The target is a C2 Aida-type domain-containing protein from Metazoa, and the binder is a 78-residue minibinder.

Target sequence: MSDVNKTIQKWHASFKKGTDFDSWGQLVEAIDEYQILARQMQKEVQSASSDFTEEQKKTLGKIATCLEMRSASLQCTQTKEEFKLEDLKKLETIIKNILTYNKEFPFEVQPVPLRKILAPGEEENLELEEEEDAAAGAGSTEAFPPRAPGTLLPRLPSEPGMTLLTIKIEKIGLKDAGQCIDPYMTISVKDVNGVDLNPVQDTPVATRKEDTYVHFSVDIEIQRHLEKLPKGAAIFFEFKHYKPKKKFTSTKCFAFMEMDEIKPGPIVIELYKKPTDFKRKKLQLLTKKPLYLHLHQTLHKDS
Starting binder sequence: MTREKLIEFIRRAGYGVPDDGDLSIYLTRQLRLLRFRIENDESIAEMPDEQFSLLYQVLNRALRRATGMSIEEYLERQ

A model of the two together, with the target as the first chain:
Amino acid sequence: MSDVNKTIQKWHASFKKGTDFDSWGQLVEAIDEYQILARQMQKEVQSASSDFTEEQKKTLGKIATCLEMRSASLQCTQTKEEFKLEDLKKLETIIKNILTYNKEFPFEVQPVPLRKILAPGEEENLELEEEEDAAAGAGSTEAFPPRAPGTLLPRLPSEPGMTLLTIKIEKIGLKDAGQCIDPYMTISVKDVNGVDLNPVQDTPVATRKEDTYVHFSVDIEIQRHLEKLPKGAAIFFEFKHYKPKKKFTSTKCFAFMEMDEIKPGPIVIELYKKPTDFKRKKLQLLTKKPLYLHLHQTLHKDS
Amino acid sequence: MTREKLIEFIRRAGYGVPDDGDLSIYLTRQLRLLRFRIENDESIAEMPDEQFSLLYQVLNRALRRATGMSIEEYLERQ
């Protein structure tokens, strides 16, 4: 019972993620999420040991077809019979309530195997890009170290005519987020040469994890008025976690934001492979298709 | 950044972006998909301002990483 409900919650979250990317115009991300979810549902439909009824499997198969049709519409493989985002969103409540759904499916669709629908240039692989974990497993046998409580600093005093920045770290998207042990963020402000401009801050260890998100919901107070930052300064976000086989905490990935990107409201920043390149010269994405750090910026200006 | 300028960028870009990195590959694919949406009256022009701002920021960062130019700079050079 709880395994079925966890599966439905996972599918609902994946559906929301895909439709959010779609609505944001991040179409590469939306297509990928839809194809992954469709494949997961089709795998369940084909399973002999499934906890879903035959009628529920029929509904799941039709949902998978709709996801594939939206993916194909986004990839410009169908011109006239487009499956629109507004129509796809009608399936959210059906997914959430799959165990009790007994109405007619709202669209005339037939189950179609996901593997038959590929975008041009994507025929190589439909699976998620695999992050490269450090393969070196030369770990010690030492005990897991206790996590640090964080070193967040309070907002600076306001100054007339100057601006302070608060960055809320909402969440970070990772393929293996649920497997990260004692995850936290290190935040630094660097000049163009990678030299620290103010004290480095660590968040507390995050305690809320999903399969593909670590949630922080923590405010970072930037320790310098924006007008006092030198040209070329950037804010760096390093995601760190404990590696039990290696017996130490290390950076998994990083993101950065340059001063001219600061504006009120949400921002998503792509994740890069370690080691952190504070000079921003040799950047490699963590994954072939970007994963993101989700932030919210608040500006505080005293007149 | 105005919607008109971003739409202009989406229509024009893809012929001058280097194809030598993960972000340039991503940007090229994203622009191709968005161009189709714009040309087929999909609702890029109708998306809420917050979502539009997020799209601009994602594309601008990808372009800056791939070429060293902002979207505004790219448009001025053409």

Every structure and every effect on binding described here was computed by a structure prediction model; none was measured in a laboratory.

The first variant carried three replacements: L to V at position 23, L to A at position 33 and R to F at position 65. Together they were likely a large setback, so the starting design remained the incumbent. In that design, L23 and L33 sat on the binder's second helix, L23 against the target's Y272 and L285, L33 against its L27, V28 and I31. R65, on the third helix, lay against the target's F256. The model could not place any of the three new side chains reliably. One plausible reason is that A was too small to cover the greasy patch that L33 had covered.

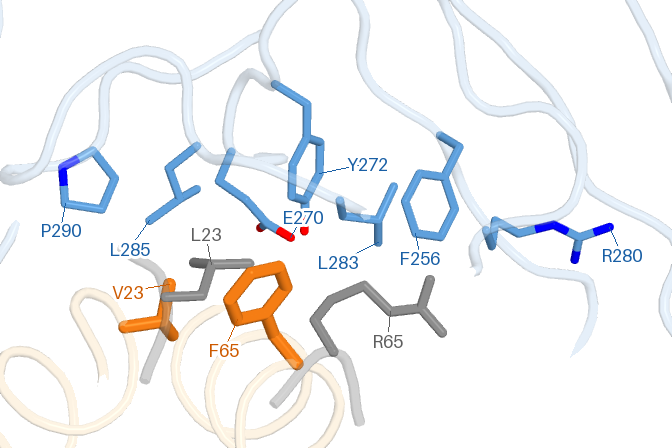
The R65F and L23V replacements, old side chains in gray and new ones in orange, with target residues F256, Y272, L283 and L285 among those in blue. These views use one predicted model apiece and draw its polar contacts as dashes; the text follows the consensus of the predictions, so the two can differ.

The next variant combined Q to F at position 30, F to M at position 36 and R to H at position 65. For this variant, we'd expect binding to be far weaker than the incumbent's, and it was dropped. On helix 2, Q30 had touched the target's Q26 and V28 and hydrogen-bonded to E29 and to the backbone of L27 and V28, while F36 had rested on C76. R65 had covered F256. None of the replacements had a dependable predicted position. The F at position 30 may have hurt because its side chain cannot form the hydrogen bonds that Q made.

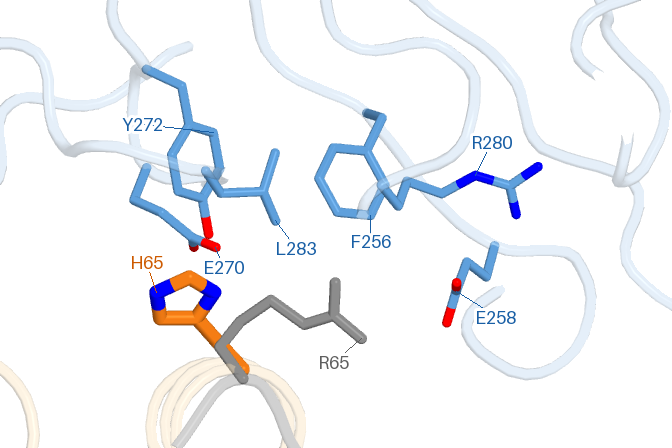
The R65H replacement, with the variant laid onto the earlier design's pose and target residues F256, E258, E270 and L283 among those drawn.

Then came L to V at position 33, F to S at position 36 and V to R at position 58. So here's the deal with this variant: it was predicted to bind the target about the same, and the incumbent was kept. V33 touched only the target's L27, losing V28 and I31, and S36 had no lasting contact where F36 had met C76. On helix 3, V58 had touched Q26; R58 hydrogen-bonded to Q26, formed a salt bridge with E29 and reached V268 and Y292. The binder also shifted: P48 met W24 and the backbone of Q51 hydrogen-bonded to Q26, but Y26 lost its contacts with E29 and R29 left V28. The gains and losses may simply have offset each other.

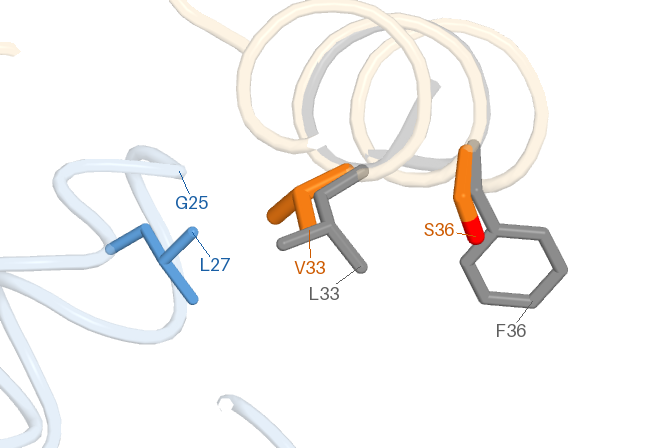
The L33V and F36S replacements, with the old binder laid onto the new pose and target residues G25 and L27 drawn.

Another variant changed D to Q at position 22, L to F at position 54 and R to G at position 65. The complex it formed with the target was likely looser than the incumbent's, so none of these changes was carried forward. D22, on helix 2, had been in contact with the target's L285. On helix 3, L54 had packed against P266 and I267, and R65 against F256. The predicted positions of all three new residues were too uncertain to read. G has no side chain with which to cover F256, which may be part of the explanation.

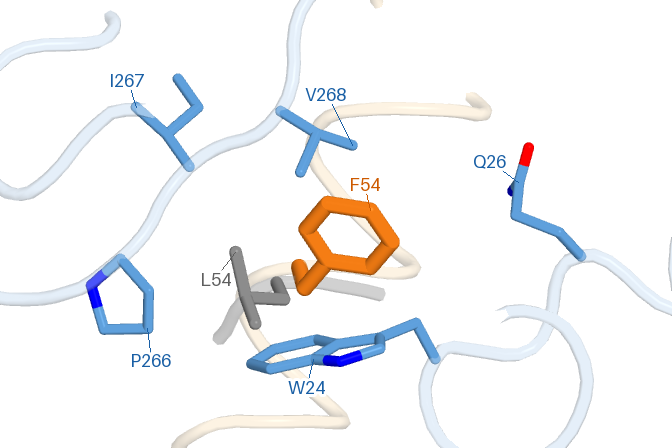
The L54F replacement, with target residues W24, Q26, P266, I267 and V268 drawn.

Three helix 2 positions changed next: R to H at 29, Q to I at 30 and L to M at 34. Engagement of the target by this variant was predicted to wane sharply, and the incumbent stayed. R29 had lain against V28, with the like-charged K289 close by. Q30 had held its hydrogen bonds to E29 and to the backbone of L27 and V28, and L34 had nestled against G25 and L27. The model offered no reliable contacts for the replacements. An I side chain is nonpolar and cannot replace Q30's hydrogen bonds, a likely part of the loss.

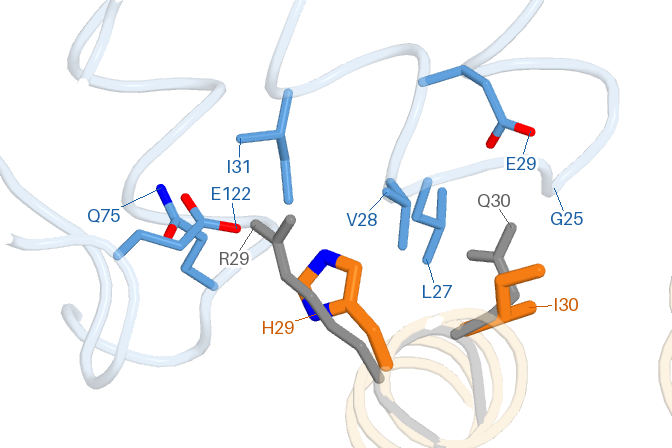
The R29H and Q30I replacements, with the variant laid onto the earlier design's pose and target residues L27, V28, E29 and I31 among those drawn.

The next variant paired L to Q at position 33 with R to L at position 65. Against the incumbent, it was predicted to lose on affinity, and it was set aside. L33 had sat among the target's L27, V28 and I31, and R65 had covered F256; neither replacement settled into a trustworthy position. Putting a polar Q against three hydrophobic target residues probably did not help, though the two changes cannot be separated.

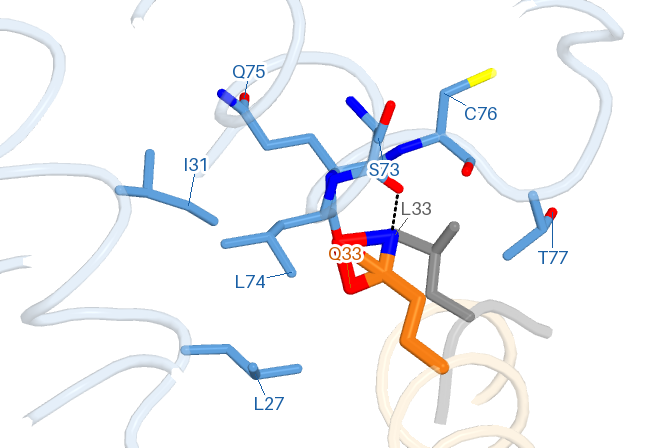
The L33Q replacement, with target residues L27, I31, L74 and Q75 among those drawn.

Next, D became K at position 22, R became Y at position 37 and S became D at position 53. This variant was likely a large setback, so the incumbent was unchanged. D22 had touched L285. R37, also on helix 2, had packed on the target's L27 and L74 and hydrogen-bonded to the backbone of S73, despite having the like-charged R70 nearby. S53, on helix 3, had made only slight contact with K263. No new contact could be read with confidence. Even a D facing K263, a pairing of opposite charges, came with no predicted benefit, and the contacts don't say why.

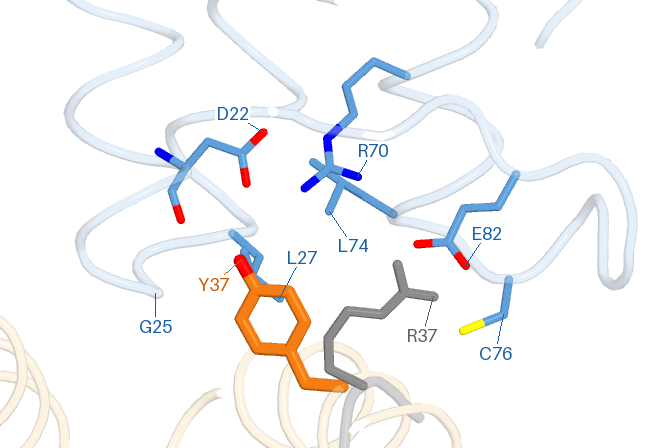
The R37Y replacement, with the variant laid onto the earlier design's pose and target residues L27, R70 and L74 among those drawn.

The next pair was R to K at position 29 and R to D at position 65. For this variant, we'd expect binding to be far weaker than the incumbent's, and neither change was kept. R29 had rested on V28 and R65 on F256, and the modelled positions of K29 and D65 were unclear. K keeps the positive charge, so charge alone cannot explain a loss at position 29. D reverses it at position 65, close to where R61 and R64 paired with acidic target residues, and that may have been unfavorable.

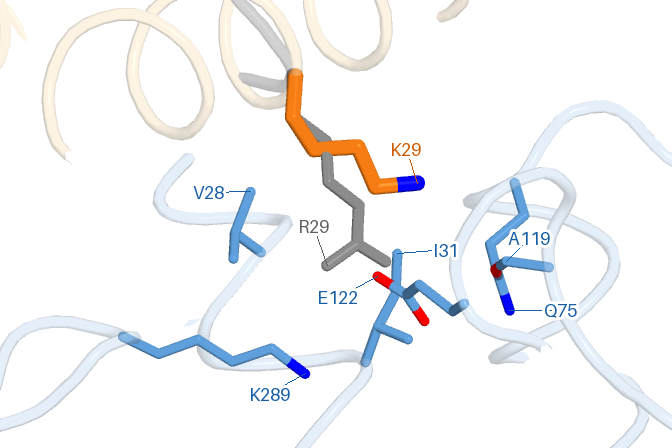
The R29K replacement, with the variant laid onto the earlier design's pose and target residues V28, I31 and K289 among those drawn.

Two helix 2 residues then changed together: L to F at position 33 and F to V at position 36. So here's the deal with this variant: it was predicted to bind the target better, and it became the incumbent. F33 kept L33's contacts with L27, V28 and I31 and added Q75. V36 kept F36's contact with C76 and added Q75 and T77. Elsewhere, L23 lost Y272. The wider contact around Q75 may account for the gain, but the pair was not split, so neither replacement can claim it.

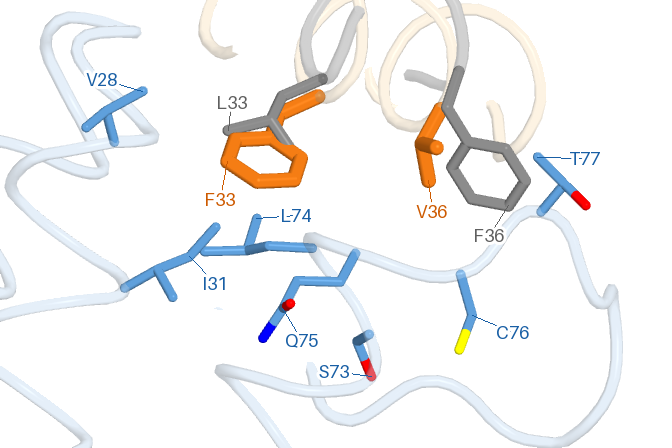
The L33F and F36V replacements, with target residues V28, I31, Q75, C76 and T77 among those drawn.

Built on that new incumbent, the next variant had D to E at position 22, L to Q at position 54 and Y to F at position 56. The complex it formed with the target was likely much looser than the incumbent's, so it was not adopted. D22 had touched L285; L54 had packed on W24, P266 and I267; Y56, on helix 3, had only brushed K263. None of the new side chains was placed convincingly. E keeps D's negative charge, so charge does not explain the result, and the contacts leave it open.

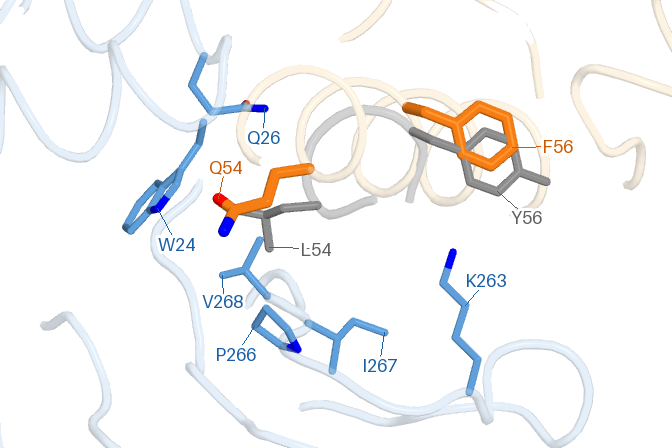
The L54Q and Y56F replacements, with target residues W24, K263, P266 and I267 among those drawn.

The following variant kept Y56 and made only D to E at position 22 and L to Q at position 54. Engagement of the target was again predicted to wane sharply, and the incumbent stood. The same contacts were at stake, D22 with L285 and L54 with W24, P266 and I267, and again the model gave no clear replacement for them. The comparison is useful: the large predicted loss did not need Y56F. It still does not show whether position 22, position 54 or the combination was responsible.

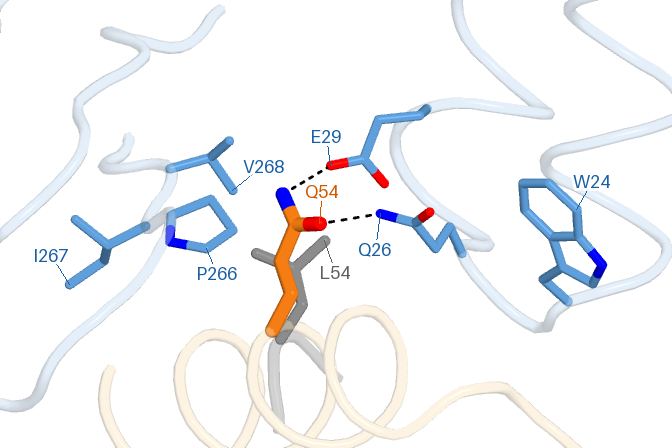
The L54Q replacement without Y56F, with target residues W24, Q26, P266, I267 and V268 among those drawn.

Next came L to I at position 34, E to D at position 42 and L to A at position 54. Against the incumbent, this variant was predicted to lose heavily on affinity, and it was discarded. L34 had packed on G25 and L27, E42 had reached from a loop to form a salt bridge with the target's R70, and L54 had covered W24, P266 and I267. The new contacts could not be assigned with any confidence. The small A probably left much of that last surface uncovered, although the other two changes may also have contributed.

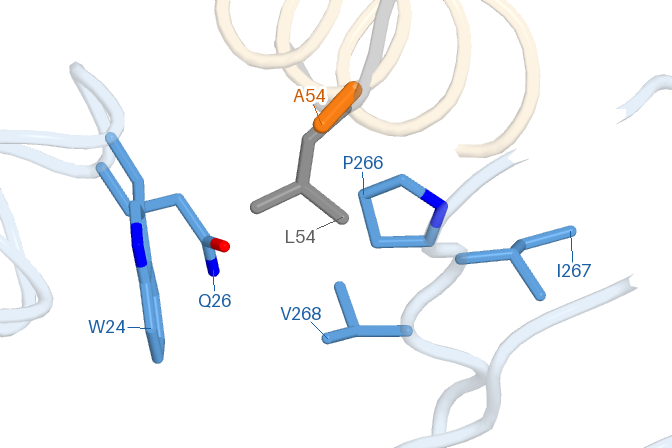
The L54A replacement, with the variant laid onto the earlier design's pose and target residues W24, Q26, P266, I267 and V268 drawn.

Another variant returned F to L at position 33 and added N to R at position 40 and L to Q at position 54. It was likely a large improvement, and it became the incumbent. L33 held all of F33's contacts: L27, V28, I31 and Q75. N40, in a loop, had touched the target only lightly; R40 formed a salt bridge with E82. Q54 kept W24, gave up P266 and I267, and gained V268 and a hydrogen bond to Q26. R61 lost its contact with I269. The opposite charges of R40 and E82 offer a sensible reason for some of the gain, but the three changes were never tested apart.

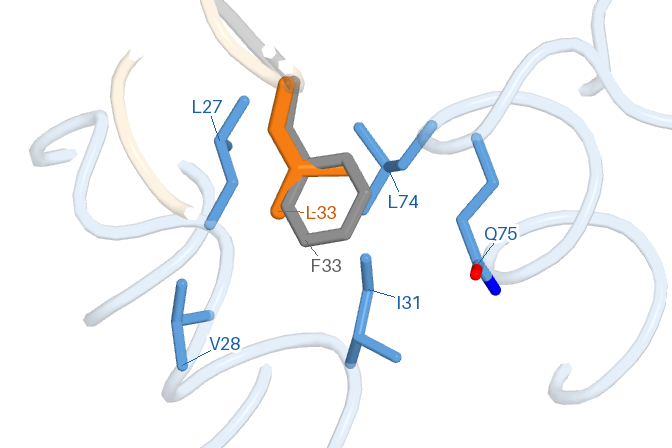
The F33L replacement, with target residues L27, V28, I31, L74 and Q75 drawn.

The next variant placed aromatics at three sites: E to Y at position 42, E to Y at position 50 and Q to F at position 51. For this variant, we'd expect binding to be far weaker than the incumbent's, so it was rejected. E42 had formed a salt bridge with R70, though E82 lay close with a like charge. On helix 3, E50 had packed on P266 and Q51 on S23 and W24. The positions of the new rings could not be trusted. Y carries no negative charge to pair with R70, which may explain part of the loss.

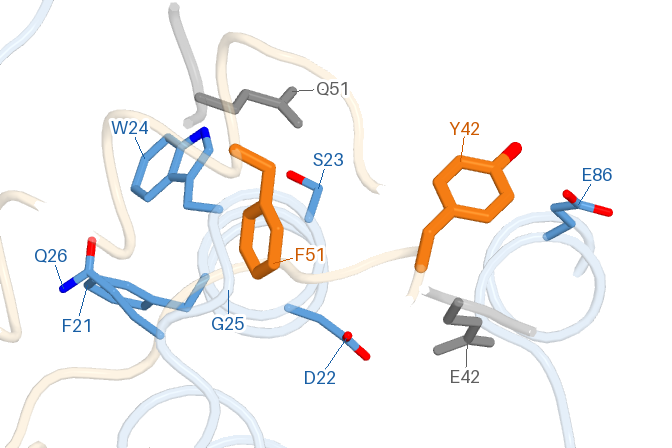
The E42Y and Q51F replacements, with the variant laid onto the earlier design's pose and target residues S23, W24, G25 and Q26 among those drawn.

The overall best was therefore the variant with L restored at position 33, R at 40 and Q at 54, which also kept V at 36. It was predicted to bind far better than the starting design.

Final binder sequence: MTREKLIEFIRRAGYGVPDDGDLSIYLTRQLRLLRVRIERDESIAEMPDEQFSQLYQVLNRALRRATGMSIEEYLERQ

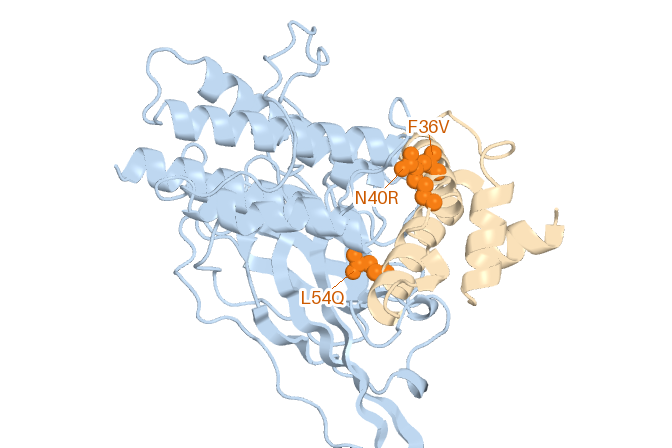
The whole final complex, with the target in pale blue, the binder in pale orange and the side chains that differ from the start as orange spheres.

What does this target want from a binder? The predictions favor a hydrophobic residue at position 33, facing L27, V28 and I31: L and F both appeared in improved designs, while variants with A or Q there fared worse. Position 36 seems to suit a modest hydrophobic such as V beside C76. At position 30, Q is the safer choice, since both variants that lost its hydrogen-bonding side chain were predicted to be far weaker.

Charge appears to matter at the edges. R40 can pair with E82 and E42 with R70, while R61 and R64 face the acidic E258, D260, E261 and E270; those two arginines were never varied, so their value is inferred from contacts alone. Keeping R at 29 and 65 also looks prudent, because every variant that changed either was predicted to be weaker, always alongside other replacements.

Position 54 calls for caution. Q was part of the best design but also of two much weaker ones, both with E at position 22, so its value may depend on its partners. F and A there came only in weaker variants. D22 is best left alone for now, as every variant that changed it lost ground, though never by itself.